# Side chains at the interface of a minibinder and monooxygenase YcnE

Target, monooxygenase YcnE from Morganellaceae: MSEIRIVATVIAKDNEVDFVKAATKSIVEPSNKDEGCLQYELHQDNANPNIFIFFEIWKDQKSLDKHNGTQHLKDFIEKIEDKIDSLDVKLISKIA

Starting minibinder: SEEERRALEEIRQILLRLAREGLGKLFLERQMRIQAMAKGVSVAAARKVLEEVRARVSVERAAAGLPQ

In silico complex, binder last:
């Protein structure tokens, strides 16, 4: 099984940027401790402060499935659900 | 195809379980996309399954007097 690479993009509502920033920052440390997490990094777009981007690498699908079942991920998504305009998840392959 | 139908049924059961646990639409959307890629079905087909699951659970909750 190959590594699973994810780019997840969260766009906060205009009046919720500080809340969403704090929430996205809070998931980074627990996610890095999840079994099979090879990379979990958070970025903010320089031009649009509403945009937060996670770069994730998981060892395999089983590891990603375990992460998706954790309480910290469930709590995180519940906290931001009404405070964002969108959450996009792209599963990508390394081609170079 | 028969393989695609089996994959979509597996996705349906996963999403039904999660929806019945009370997880919101954002979490279900994330799971739908991940499972579609993992099982080799289009996001469009998996989204239709998700819509059916959400509708079914909504009806179940209304019949039981539970919040949406």

Every structure described here, and every gain, loss or lack of change, is computed rather than measured.

## The binder's second helix

Round 1. How does the starting design, the first incumbent, fare with phenylalanine in place of Gln35 in its second helix?

Result: Predicted binding is reduced. Gln35 only grazes the target's Gln61 and Asp65, and a large hydrophobic ring may suit these polar neighbours poorly. The variant cannot be placed reliably on the target, so the cause is uncertain.

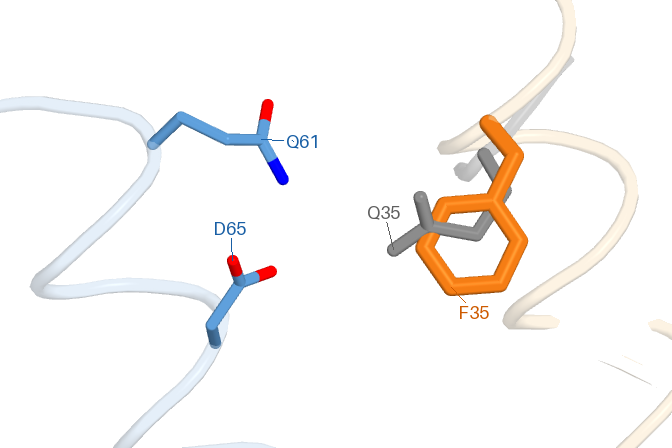
Phenylalanine (orange) in place of the binder's Gln35 (gray), with the target's Gln61 and Asp65 in blue. Each close-up shows one of several predicted models, with close polar atoms joined by dashes; the text follows the consensus of the predictions, so the two can differ.

Round 2. What is the effect of glutamine in place of Arg33, in the same helix?

Result: A large predicted gain makes this variant the incumbent. Arg33 hardly reaches the target's Asp88 and Val89, whereas glutamine hydrogen-bonds to the backbone of Leu87 and Val89. An amide can both donate and accept hydrogen bonds, which probably suits this target strand. The binder's Arg30 also gains packing against the target's Leu73 and Leu87, and its Met37 against Val89.

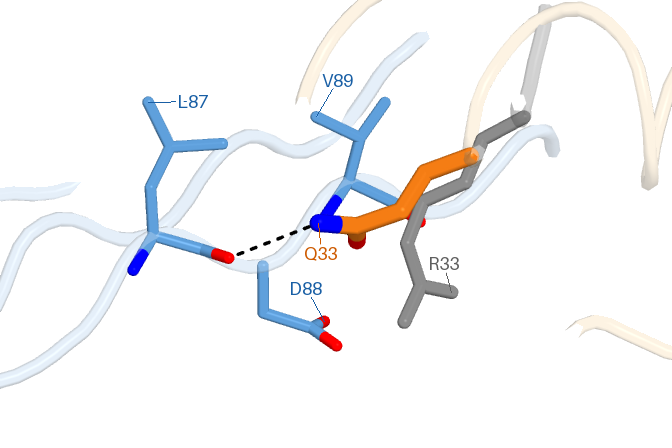
Glutamine in place of Arg33, beside the target's Leu87, Asp88 and Val89.

Round 3. What happens with aspartate in place of Phe27, earlier in the binder's helix?

Result: The variant scores far below the incumbent. Phe27 rests against the target's Leu73, Lys74 and Ile77, while the variant has no dependable modelled position. A short, charged side chain is likely a poor match for this largely nonpolar patch.

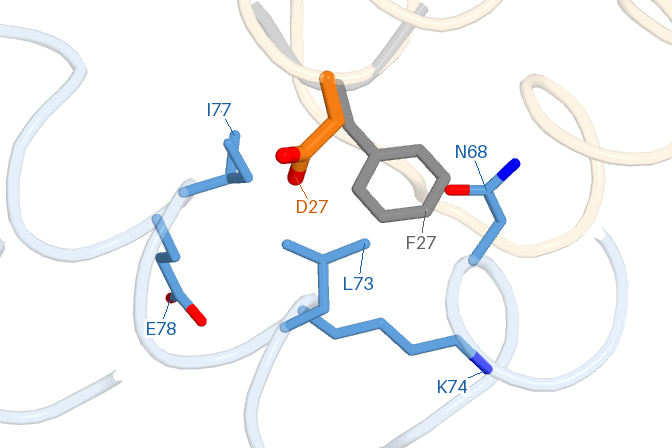
Aspartate in place of Phe27, laid onto the earlier design's pose, with the target's Asn68, Leu73, Lys74, Ile77 and Glu78.

Round 4. How does phenylalanine in place of Met37, farther along the binder's helix, compare?

Result: It brings a predicted loss. Methionine lies along the target's Val89, Lys90 and Leu91, but the ring keeps only Leu91. The binder's Arg30 also loses its packing on Leu73 and Leu87, and its Gln33 loses the hydrogen bond to Leu87. In this design, the rigid ring may shift how the helix sits.

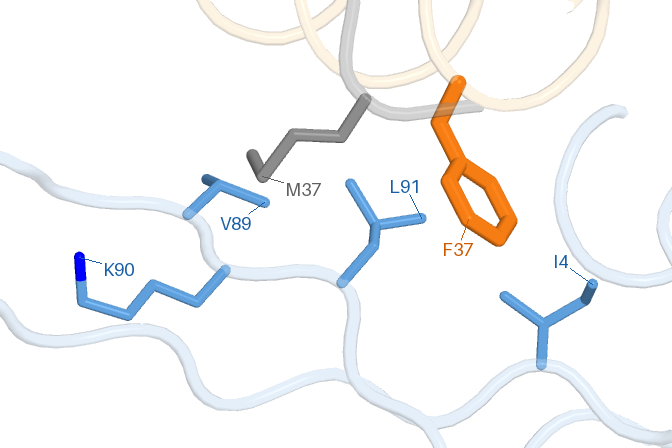
Phenylalanine in place of Met37, near the target's Ile4, Val89, Lys90 and Leu91.

## Around the target's Lys74 and Asn68

Round 5. What does glutamate in place of Leu23, in a binder loop, do to the design?

Result: It scores below the incumbent. Leucine's packing against the target's Lys74 gives way to a salt bridge, and the binder's Phe27 loses contact with the target's Leu73. Surface charges are already well solvated by water, so pairing them may not repay the lost packing.

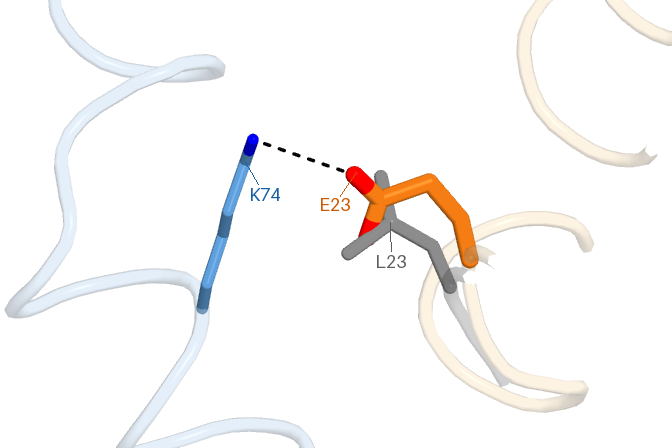
Glutamate in place of Leu23, next to the target's Lys74.

Round 6. What follows from lysine in place of Arg30, in the binder's second helix?

Result: Predicted binding is greatly reduced. Arg30 hydrogen-bonds to the target's Asn68 and lies against Leu73 and Leu87. No reliable complex emerges with lysine. Since the positive charge is kept, arginine's reach and its flat, hydrogen-bonding guanidinium group seem to matter.

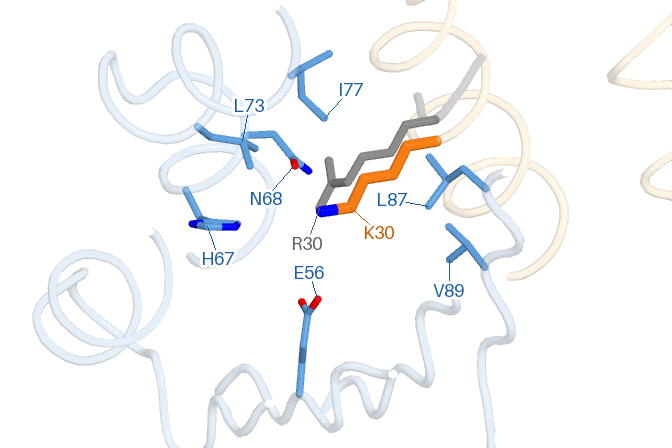
Lysine in place of Arg30, among target residues including Asn68, Leu73 and Leu87.

## The target's strand and its flanking helices

Round 7. How does the binder respond to leucine in place of Ala38, in its second helix?

Result: Predicted binding is improved, and Leu38 joins Gln33 in the incumbent. Alanine scarcely meets the target's Gln61 and Leu91, while leucine packs against both. Filling that space apparently outweighs the loss of a backbone hydrogen bond between the binder's Leu26 and the target's Glu81.

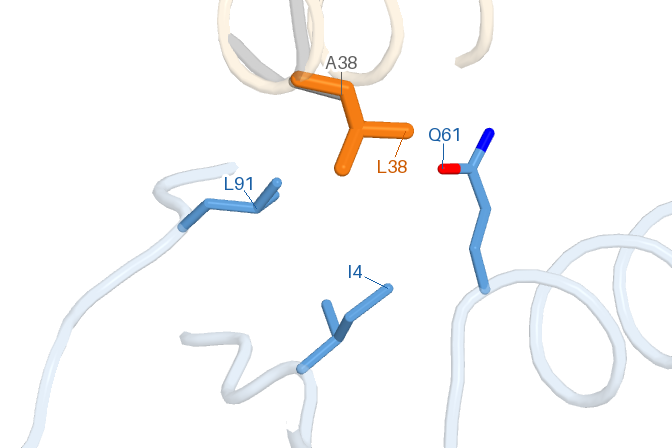
Leucine in place of Ala38, with the target's Ile4, Gln61 and Leu91.

Round 8. What changes with asparagine in place of Leu26, near the start of the same helix?

Result: The mutation gives a predicted loss. Leu26 nestles among the target's Ile77, Ile80, Glu81, Ile84 and Leu87. Asparagine engages only Glu81, by hydrogen bonding and packing, which probably cannot make up for leaving the hydrophobic cluster. Elsewhere in the binder, Arg30 gains contact with the target's Val89, Met37 loses it, and Gln33 gives up its hydrogen bond to Leu87.

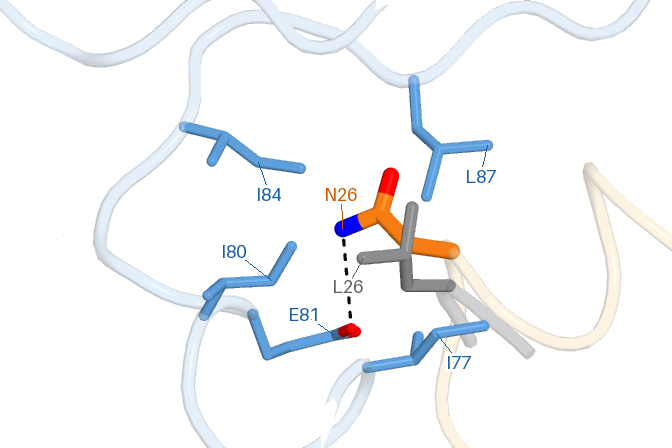
Asparagine in place of Leu26, with the target's Ile77, Ile80, Glu81, Ile84 and Leu87.

Round 9. Where does phenylalanine in place of Gln33 leave the binder?

Result: Predicted binding is essentially unchanged, and the incumbent keeps glutamine. The ring trades hydrogen bonds to the target's backbone for packing across Leu87, Asp88 and Val89. The binder's Phe27, Gln31 and Ile34 lose their respective contacts with the target's Leu73, Asn68 and Val89. Covering the strand appears to serve about as well here as hydrogen-bonding to it.

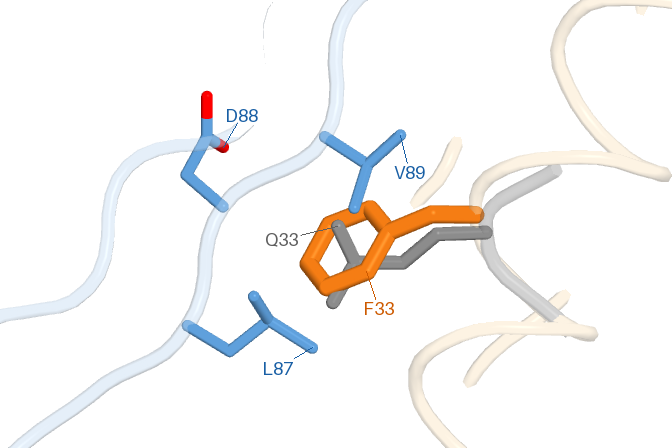
Phenylalanine in place of Gln33, beside the target's Leu87, Asp88 and Val89.

## The target's helical surface from Asn68 to Ile77

Round 10. What is the outcome with tryptophan in place of Leu23, in the binder's loop?

Result: The predicted loss is large. Like leucine, tryptophan leans on the target's Lys74. However, the binder's Phe27 parts from both Leu73 and Lys74, and its Arg30 from Leu73. The bulky indole may keep its own contact at its neighbours' expense.

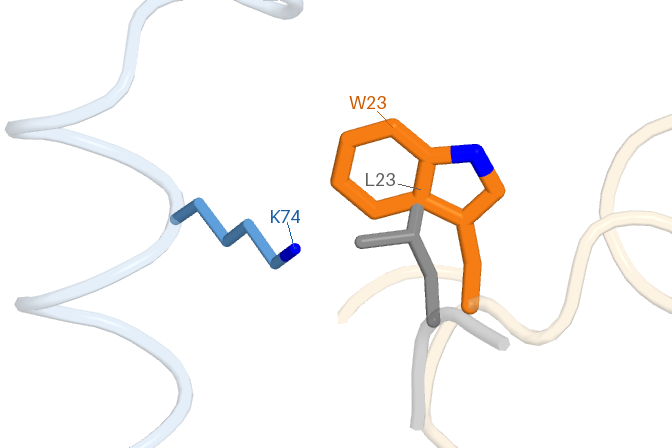
Tryptophan in place of Leu23, next to the target's Lys74.

Round 11. How does alanine in place of Arg30 affect the binder?

Result: This variant scores far below the incumbent. Alanine touches the target's Leu87 and Val89 but lacks arginine's hydrogen bond to Asn68 and contact with Leu73. The binder's Leu26 and Phe27 also lose the target's Ile77 and Lys74, respectively, and its Gln33 no longer bonds to Leu87. By spanning the target's helices and strand, arginine may hold the surrounding interface in place.

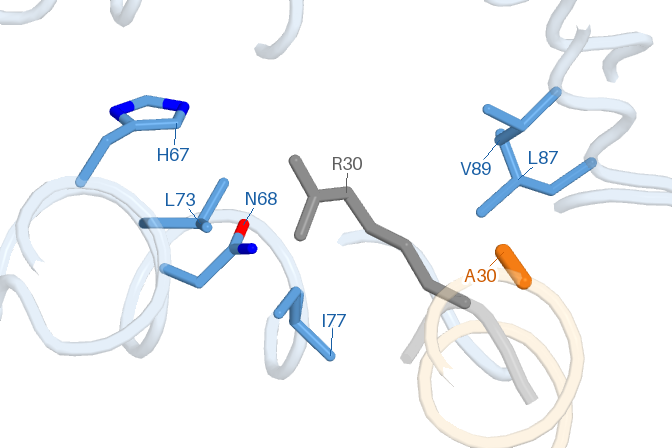
Alanine in place of Arg30, among target residues including Asn68, Leu73, Leu87 and Val89.

Round 12. And what of alanine in place of Phe27, one helical turn earlier?

Result: Predicted binding is sharply reduced. Of the ring's target partners, Leu73, Lys74 and Ile77, alanine retains only Ile77. The binder's Leu23, Arg30 and Ile34 also lose their respective contacts with the target's Lys74, Leu73 and Val89. Alanine adds no charge, which suggests that removing the ring is costly in itself.

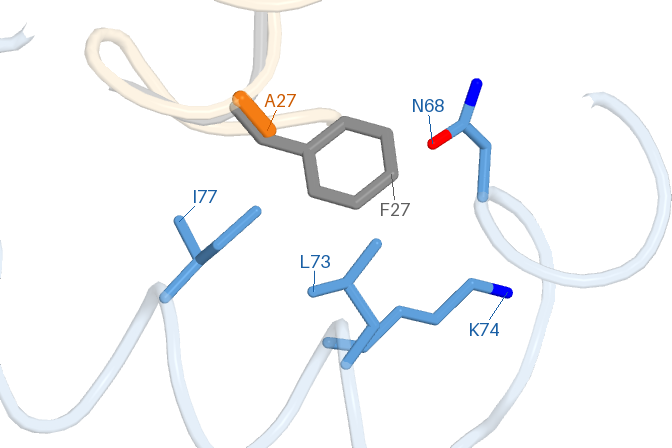
Alanine in place of Phe27, with the target's Asn68, Leu73, Lys74 and Ile77.

Round 13. How does the binder fare with glutamine in place of Arg30?

Result: There is a large predicted loss. The modelled complex is too uncertain to show what becomes of arginine's contacts with the target's Asn68, Leu73 and Leu87. Glutamine can form hydrogen bonds but is shorter and neutral. Together with lysine and alanine, it points to a need for arginine's particular combination of features.

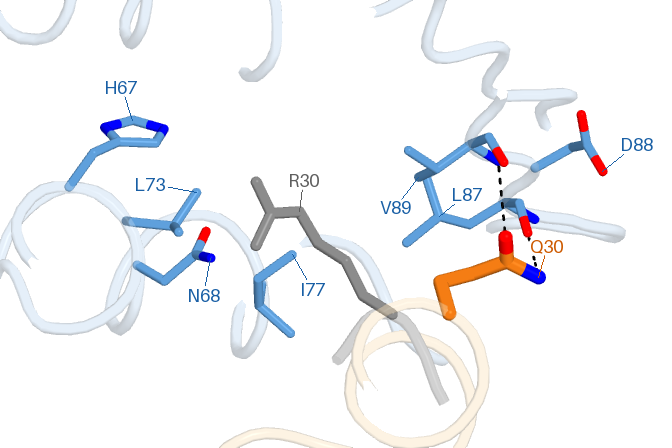
Glutamine in place of Arg30, among target residues including Asn68, Leu73 and Leu87.

Round 14. What does valine in place of Phe27 mean for the binder?

Result: It scores far below the incumbent. Phenylalanine covers the target's Leu73, Lys74 and Ile77, but valine yields no trustworthy arrangement to compare. Hydrophobicity alone seems insufficient: valine, like aspartate and alanine, lacks the ring's reach and broad face.

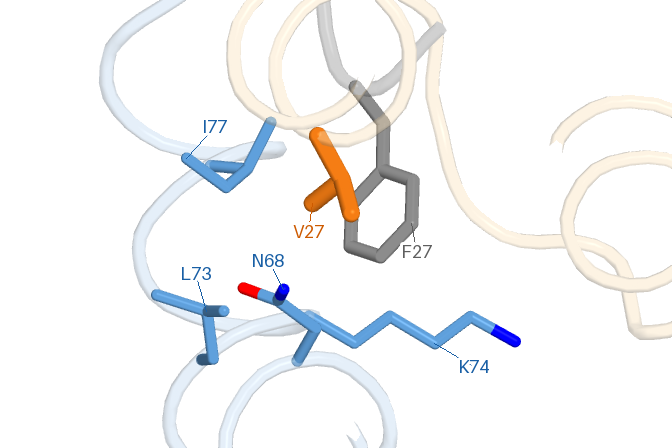
Valine in place of Phe27, with the target's Asn68, Leu73, Lys74 and Ile77.

## The target's strand from Val89 to Leu91

Round 15. With Leu38 now in the incumbent, what is the effect of phenylalanine in place of Met37?

Result: The variant scores about level with the incumbent and is not carried forward. The ring keeps methionine's contacts with the target's Lys90 and Leu91, losing only Val89. The wider losses of round 4 do not recur. The two backgrounds differ only at position 38, so leucine there may steady the helix enough to accommodate the ring.

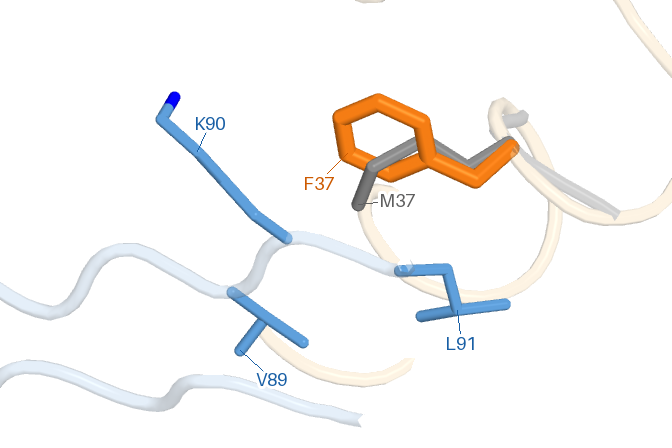
Phenylalanine in place of Met37, beside the target's Val89, Lys90 and Leu91.

Round 16. What happens to the binder with glutamine in place of Met37?

Result: The variant scores above the incumbent and replaces it. Glutamine preserves the packing against the target's Lys90 and Leu91 and exchanges that against Val89 for hydrogen bonds to the backbone of Val89 and Leu91. Similar in length to methionine, it likely benefits from an amide tip that matches the strand. The gain comes even though the binder's Phe27 loses contact with the target's Leu73.

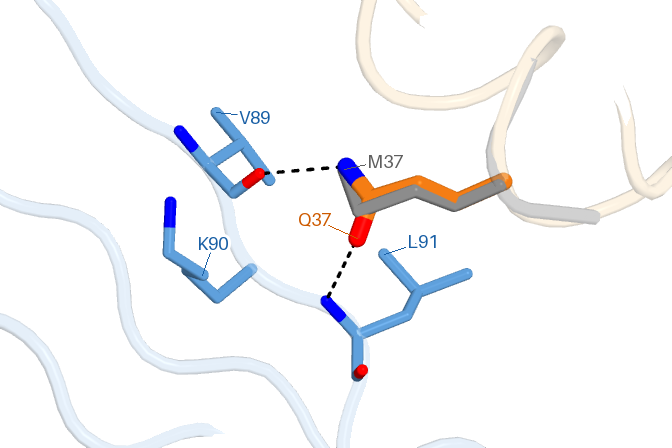
Glutamine in place of Met37, beside the target's Val89, Lys90 and Leu91.

## The interface as a whole

The best design overall scores far above the start. It carries glutamine in place of Arg33, leucine in place of Ala38 and glutamine in place of Met37.

Final minibinder: SEEERRALEEIRQILLRLAREGLGKLFLERQMQIQAQLKGVSVAAARKVLEEVRARVSVERAAAGLPQ

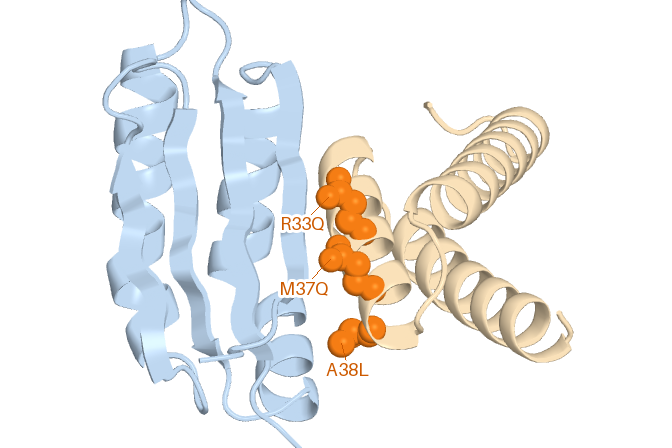
The whole final complex, with the target in pale blue, the binder in pale orange and the side chains that differ from the start as orange spheres.

The predictions favor a binder anchored by Leu26, Phe27 and Arg30. Position 26 suits a hydrophobic side chain among the target's Ile77, Ile80, Ile84 and Leu87. Position 27 suits a broad ring over the target's Lys74 and Ile77. At position 30, arginine links the target's Asn68, Leu73 and Leu87, and neither lysine, glutamine nor alanine comes close.

Along the target's strand from Leu87 to Leu91, the predictions favor glutamines at binder positions 33 and 37 that hydrogen-bond to the backbone, although phenylalanine does about as well at 33. Leucine is preferred to alanine at 38, where it reaches the target's Gln61 and Leu91.

The changes to avoid, on these predictions, are shrinking the binder's Phe27, replacing its Arg30, or trading the packing of its Leu26 for polar contacts. In the binder's loop, leucine is favored at 23 over both glutamate and tryptophan. Added aromatic bulk brings no predicted gain wherever it is tried: phenylalanine is a loss at 35, and at 37 it is either a loss or neutral, depending on the neighbouring residue.